# Side-chain substitutions in a minibinder against a YkuI C-terminal domain-containing protein

The binder covered a helical stretch and neighbouring loops on a YkuI C-terminal domain-containing protein from Halalkalibacter wakoensis. The helical surface offered aliphatic side chains bordered by glutamates, while the loops presented a tryptophan, a proline and accessible backbone groups.

Target sequence: MESQFTLTNELTTQLKQTMKTISPDDTFDEMIRKVATDCDRYAFRIYVCDAEGFQQSSNAEKSQDNKWVLIEEGRFKNWSWRPYFLENIVRMNIEKRGFLSDLYTDIERDERIRTYSYPITDNLFLFLDIPYNYLFEQEGLL

Starting binder sequence: MKKKKKKKIKRKLYKILRKYKKKYDKEVKKIESVSEEQIEEIEEKIRRIYRKLRKAIKRIKKKSQ

This is the structural model for those sequences.
Amino acid sequence: MESQFTLTNELTTQLKQTMKTISPDDTFDEMIRKVATDCDRYAFRIYVCDAEGFQQSSNAEKSQDNKWVLIEEGRFKNWSWRPYFLENIVRMNIEKRGFLSDLYTDIERDERIRTYSYPITDNLFLFLDIPYNYLFEQEGLL
Amino acid sequence: MKKKKKKKIKRKLYKILRKYKKKYDKEVKKIESVSEEQIEEIEEKIRRIYRKLRKAIKRIKKKSQ
């Protein structure tokens, strides 16, 4: 099984590369489409929040056809109540790097997931929701 | 000097994080067991806890400049 440490390092490396392709003129929705392309193997939901927890982008969500769609409904909602949000935001502010959460229950899906958080700026943060079984579906890595 | 000051500030920030995380986690757990009517109230309480933490962090960082 791939470790949480290895997954965190892979995501950090990928997002550093992806951020180099983001233009200051890109909208948040254009940004998350680029992230979705580069992180397709890892994530099923991607969004951007500010430091107060207000979502600034649509959700990029992977459909059952493995096609990414933008869903605007969550935009401007506050997600600071999500498990590990407070801790990850503060840790990113302290350490200036991304963090992968422990498993928690996603209320919308009633499934256990992890969230990788990445600091875009001091006030903008990227979130990648990763399915519970990602680490188990990597058979042969053990 | 610089390294020692950074370590001290980092310790203060993690200490304040642990303090507010306790309160935060208690409220977050309630969301799983409450009605939709009650969710908004709990979310406001969580946002308040988070805002207080953010203010405390700003104070610590400002003091260390």
């Amino acid at each position: 099984m791939e470790s949480q440490f290895t997954l965190t390092n892979e995501l950090t490396t990928q997002l550093k590369q992806t951020m180099k392709t983001i233009s200051p003129d890109d909208t948040f929705d254009e940004m998350i489409r680029k992230v979705a392309t580069d992180c397709d193997r890892y994530a099923f939901r991607i969004y951007v929040c500010d430091a107060e927890g207000f979502q600034q982008s649509s959700n990029a969500e992977k459909s059952q056809d493995n096609k990414w769609v933008l869903i605007e409904e969550g935009r401007f909602k506050n997600w600071s109540w999500r498990p590990y949000f407070l801790e990850n935001i503060v840790r990113m502010n302290i350490e200036k790097r991304g963090f992968l959460s422990d498993l928690y229950t996603d209320i919308e899906r009633d499934e256990r997931i992890r969230t990788y958080s990445y600091p875009i700026t001091d006030n903008l943060f990227l979130f990648l929701d990763i399915p519970y079984n990602y680490l188990f579906e990597q058979e042969g890595l053990l | 000097m610089k390294k020692k000051k950074k370590k001290k500030i980092k310790r203060k920030l993690y200490k304040i994080l642990r303090k507010y995380k306790k309160k935060y986690d208690k409220e977050v757990k309630k969301i799983e067991s409450v009605s939709e009517e009650q969710i908004e109230e709990i979310e406001e309480k969580i946002r308040r806890i988070y805002r207080k933490l953010r203010k405390a962090i700003k104070r610590i960082k400002k003091k260390s400049q």

The 65-residue binder had two helices. The first ran from target Ile94 and Glu95 toward Pro83 and Trp81, and the second returned past target Ala51, Leu86 and Val90. All structures and outcomes were computed predictions, and none was tested by experiment. Each trial altered the best design so far, called the reference, and was compared with it.

## Trial 1: Tyr24 to Phe

Binder Tyr24, changed here to Phe, had rested against target Ser80 and Leu86 and hydrogen-bonded to the backbone of Ser80, Arg82 and Leu86. Predicted binding was stronger, and the variant became the reference. Phe24 lay against target Pro83 and Leu86. The hydroxyl's bonds may not have repaid the cost of fitting it against the backbone.

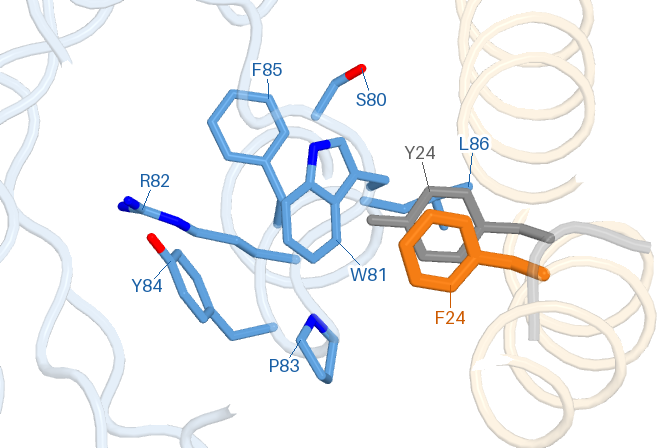
Binder Tyr24 to Phe near target Ser80, Pro83 and Leu86, with the old side chain gray, the new one orange and target residues blue. Dashes in these pictures mark polar contacts in a single prediction; some don't hold up in repeat predictions, and the text doesn't count them.

## Trial 2: Leu17 to Asn

Asn replaced binder Leu17, which had packed against target Glu87 and Val90. Predicted binding weakened sharply. The binder could no longer be placed reliably, perhaps because a short polar amide was a poor partner for the nonpolar valine.

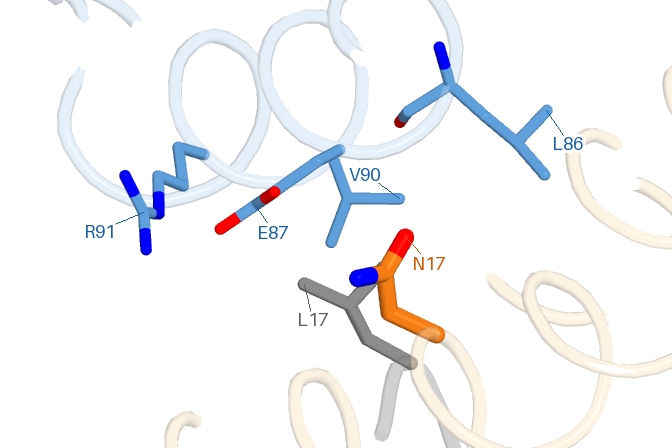
Binder Leu17 to Asn beside target Glu87 and Val90.

## Trial 3: Leu13 to Phe

Binder Leu13, in contact with target Ile94, was changed to Phe. The result was much weaker predicted binding, with no dependable model of the complex. A rigid ring may have been too bulky for the space the leucine occupied.

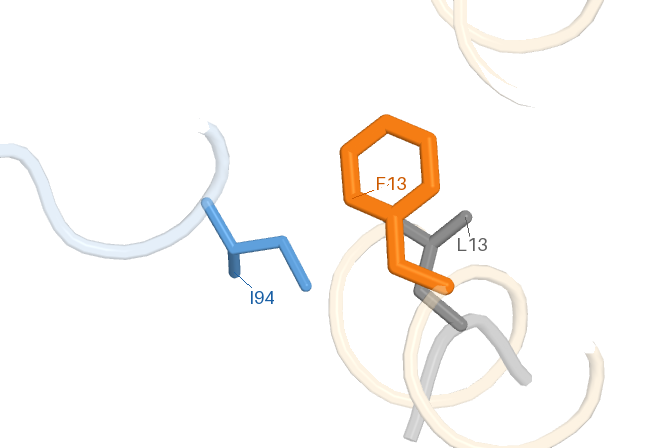
Binder Leu13 to Phe next to target Ile94.

## Trial 4: Leu17 to Trp

Trp took the place of binder Leu17 against target Glu87 and Val90. Predicted binding was far weaker, and the binder's placement became uncertain. Since a large hydrophobic ring fared poorly, as the small amide had, the site probably selected for shape as well as nonpolar character.

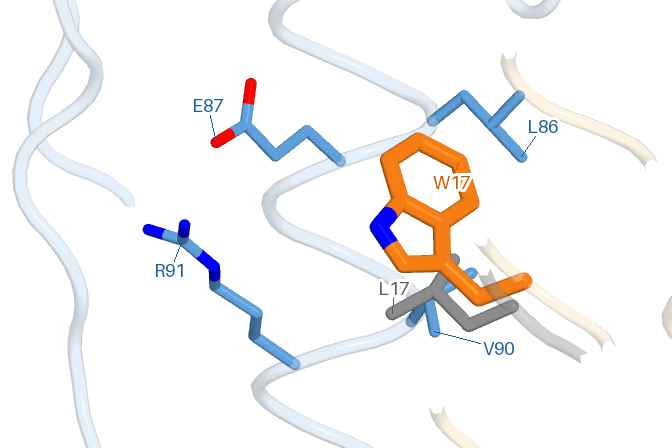
Binder Leu17 to Trp with target Leu86, Glu87 and Val90.

## Trial 5: Ile49 to Met

Met was substituted for binder Ile49, which had only grazed target Leu86. Predicted binding fell steeply, and no reliable arrangement emerged. So marginal a contact did not explain the loss; the branched isoleucine may instead have supported the packing between the binder's own helices.

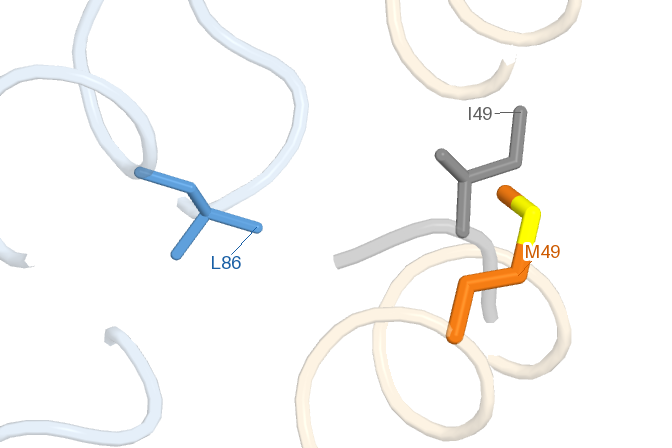
Binder Ile49 to Met near target Leu86.

## Trial 6: Tyr20 to Leu

Binder Tyr20, which had no persistent target contact, became Leu. This weakened predicted binding. Leu20 brushed target Leu86, and binder Leu17 and Phe24 gained packing. However, binder Val28 and Glu43 lost their packing against target Pro83 and Trp81, and binder Tyr50 lost its hydrogen bond to the target's Ala51 backbone, suggesting an unfavourable shift in how the helices sat.

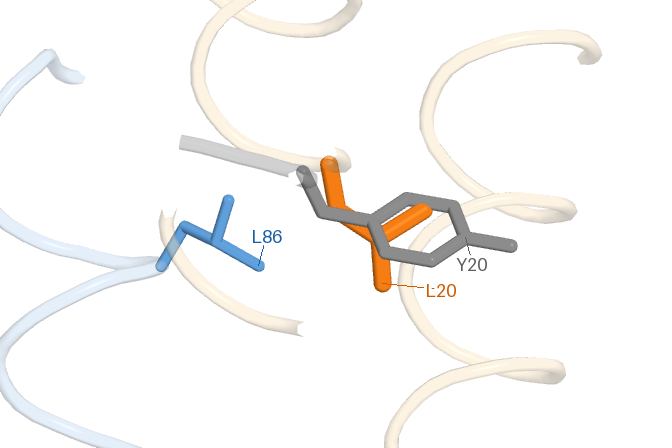
Binder Tyr20 to Leu alongside target Leu86.

## Trial 7: Ile39 to Arg

In the second helix, Arg replaced binder Ile39, a residue without lasting contact with the target. Predicted binding strengthened, and the substitution was carried forward. Arg39 made only glancing contact with target Ile107, too little to explain the gain. A charged side chain may have suited a largely exposed position better.

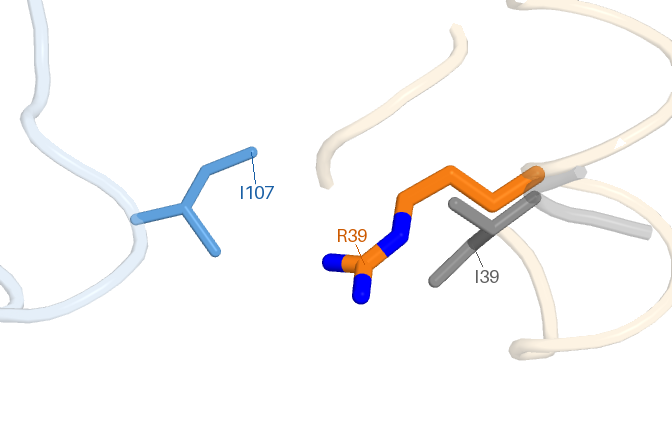
Binder Ile39 to Arg near target Ile107.

## Trial 8: Tyr14 to Trp

Binder Tyr14 had leaned on target Ile94 and hydrogen-bonded to Glu95 before its change to Trp. Much weaker predicted binding followed, without a trustworthy bound structure. The larger indole probably could not reproduce the tyrosine's combination of packing and hydrogen bonding.

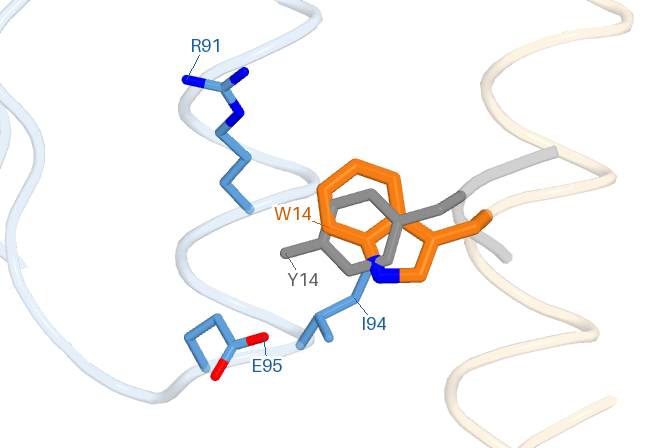
Binder Tyr14 to Trp among target Arg91, Ile94 and Glu95.

## Trial 9: Phe24 to Gln

Gln replaced binder Phe24, which had covered target Pro83 and Leu86. Predicted binding was about the same, so Phe stayed. Gln24 still touched target Leu86. Binder Lys21 lost its salt bridge to target Glu87, while it and binder Arg47 gained hydrogen bonds to the target backbone. These changes may have offset each other, and a ring at binder position 24 appeared dispensable.

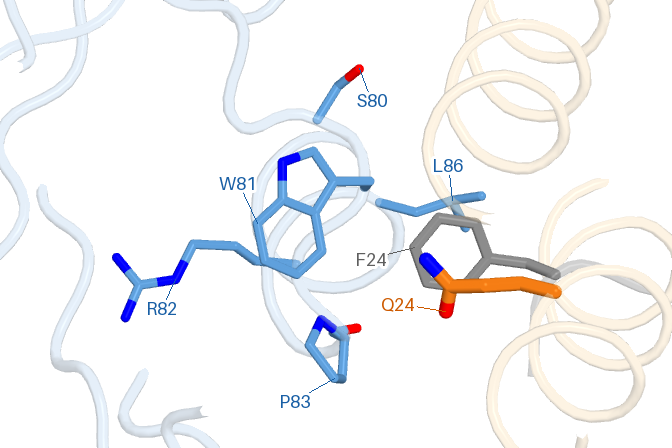
Binder Phe24 to Gln beside target Pro83 and Leu86.

## Trial 10: Ile57 to Val

Binder Ile57, lying against target Val90, was shortened to Val. Little changed in predicted binding, and the reference was kept. Val57 only skimmed target Val90 and Asn93, which suggested that close packing here contributed little.

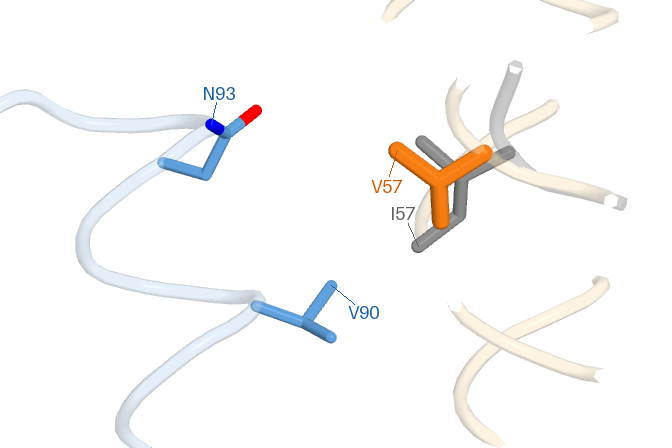
Binder Ile57 to Val near target Val90 and Asn93.

## Trial 11: Leu17 to Gln

Binder Leu17, the partner of target Glu87 and Val90, was exchanged for Gln. Predicted binding was far weaker, and the complex could not be modelled with confidence. With both amides and Trp disfavoured, the likeliest requirement was a nonpolar side chain of about leucine's size.

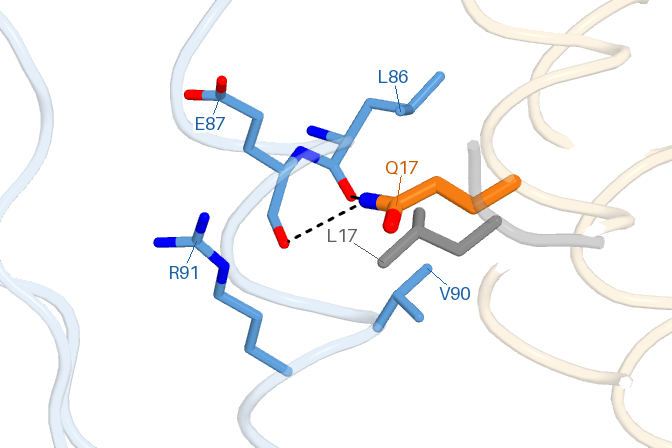
Binder Leu17 to Gln with target Glu87, Val90 and Arg91.

## Trial 12: Leu53 to Ala

Binder Leu53, packed against target Leu86 and Val90, was trimmed to Ala. Stronger predicted binding made this the new reference. Ala53 scarcely reached target Leu86, but binder Leu17 now packed there, and binder Arg47 gained contact with target Trp81 and a hydrogen bond to the Asn78 backbone. Binder Arg54 lost its salt bridge to target Glu52. Removing bulk may have let neighbouring side chains settle closer.

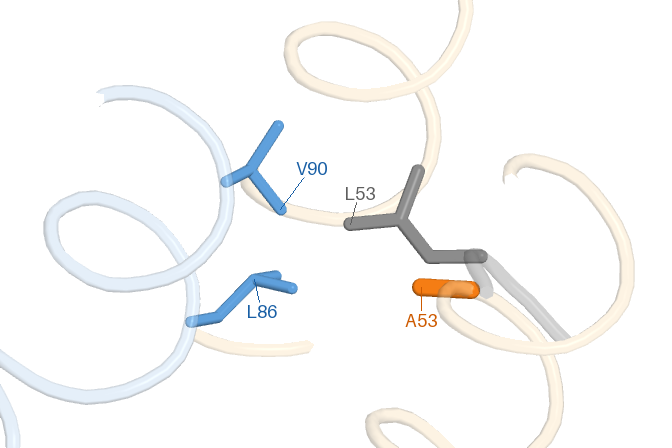
Binder Leu53 to Ala beside target Leu86 and Val90.

## Trial 13: Tyr14 to Met

Met replaced binder Tyr14, which had touched target Ile94 and hydrogen-bonded to Glu95. Predicted binding came out weaker. Met14 kept the packing but not the hydrogen bond, and binder Arg54 lost contact with target Glu52. Together with the Trp result, this suggested that both tyrosine's shape and its hydroxyl mattered.

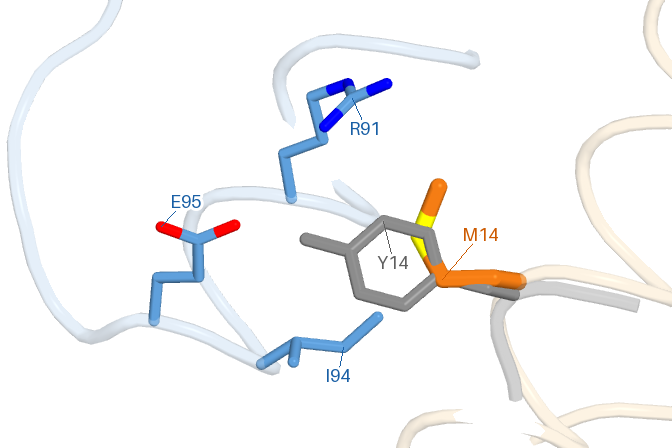
Binder Tyr14 to Met near target Ile94 and Glu95.

## Trial 14: Arg47 to Ser

Binder Arg47, changed to Ser, had lain along target Asn78 and Trp81 and hydrogen-bonded to the Asn78 backbone. Predicted binding held roughly steady, and Arg remained. Ser47 formed a hydrogen bond to target Ser80, possibly compensating for the arginine's contacts and for lost packing between binder Arg54 and target Glu52.

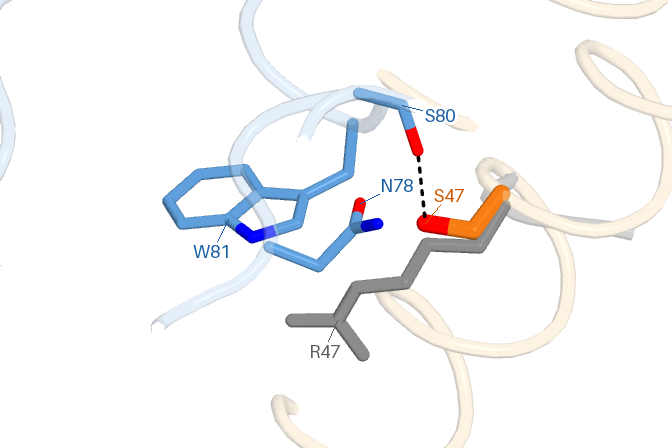
Binder Arg47 to Ser with target Asn78, Ser80 and Trp81.

## Trial 15: Glu43 to Lys

A change to Lys reversed the charge of binder Glu43, which had rested on target Trp81. Predicted binding was essentially unchanged, and the reference stood. Lys43 also packed against that tryptophan, although binder Phe24 ceased to. The contact at position 43 probably depended on methylene groups more than on charge.

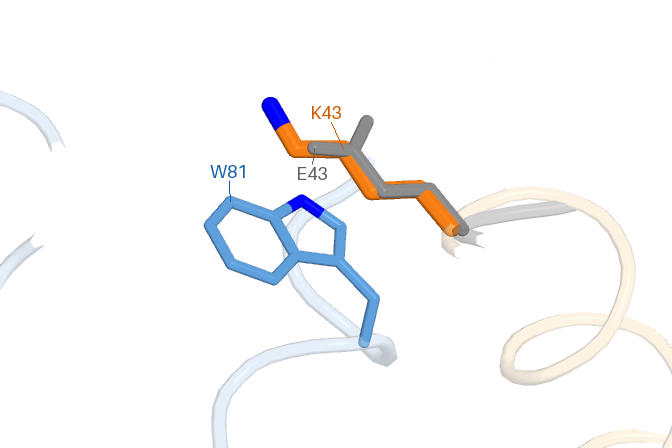
Binder Glu43 to Lys next to target Trp81.

## Trial 16: Val28 to Gln

Gln was substituted for binder Val28, a neighbour of target Pro83. No appreciable change in predicted binding resulted, so Val was retained. Gln28 kept the proline contact and hydrogen-bonded to the target's Trp81 backbone, while binder Glu32 packed against target Thr105. The new bond may only have repaid the cost of desolvating the amide.

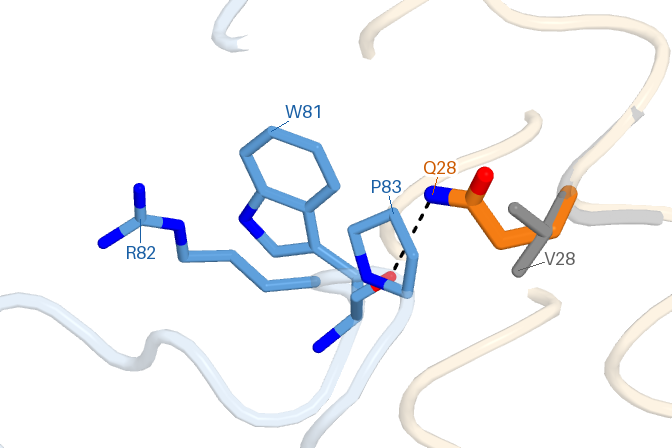
Binder Val28 to Gln beside target Trp81, Arg82 and Pro83.

## Trial 17: Glu36 to Gly

Binder Glu36, in the second helix and without stable target contacts, became Gly. Predicted binding stayed about level, and the substitution was not adopted. Gly36 likewise did not engage the target, and any added flexibility was apparently tolerated away from the interface.

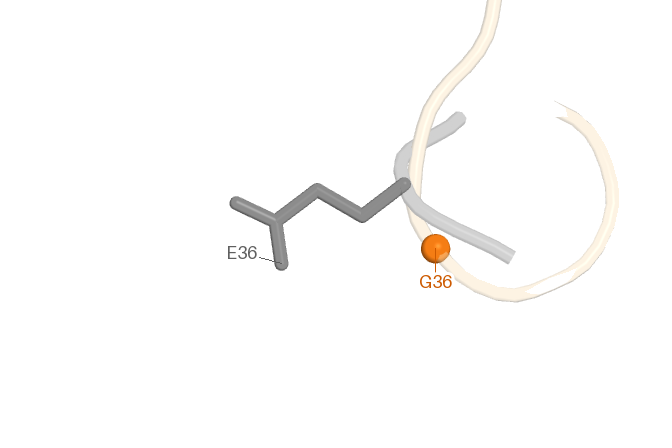
Binder Glu36 to Gly, with no target residue near enough to be drawn.

## The final design

The best design was the reference established in trial 12, combining Tyr24 to Phe, Ile39 to Arg and Leu53 to Ala. Its predicted binding was far stronger than that of the starting binder, and its interface was modelled with confidence.

Final binder sequence: MKKKKKKKIKRKLYKILRKYKKKFDKEVKKIESVSEEQREEIEEKIRRIYRKARKAIKRIKKKSQ

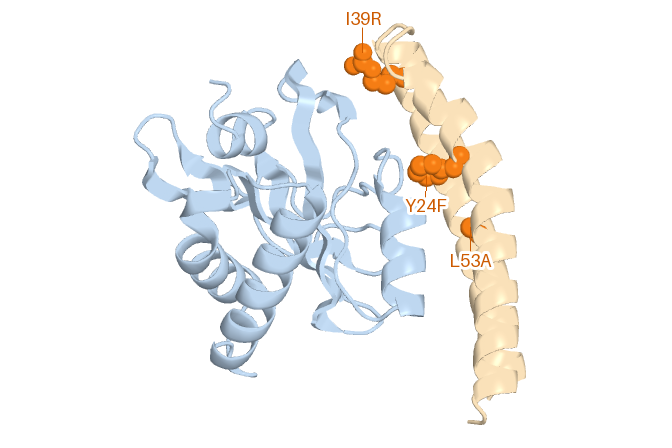
The whole final complex, with the target pale blue, the binder pale orange and side chains that differ from the start as orange spheres.

## What the target wanted from a binder

Along the target helix, the predictions favoured closely matched side chains: binder Leu13 on target Ile94, binder Leu17 on target Leu86, Glu87 and Val90, and binder Tyr14 spanning target Ile94 and Glu95. Larger aromatics at these positions were best avoided, as were amides at binder position 17 and Met at 14. Binder Ile49 and Tyr20 were worth preserving despite little direct contact.

Elsewhere on the binder, the predictions preferred Phe or Gln to Tyr at 24, Ala to Leu at 53, and Arg to Ile at 39. Positions 28, 36, 43, 47 and 57 tolerated the one alternative tried at each. Binder Tyr50 made broad contact with target Glu52, Ser80, Phe85, Leu86 and Ile89, and binder Lys10 and Lys21 paired with target Glu95 and Glu87, but none of the three was varied. Overall, the predictions favoured a good steric fit around target Leu86, Val90 and Ile94 over added bulk or extra hydrogen bonds to the loop backbone.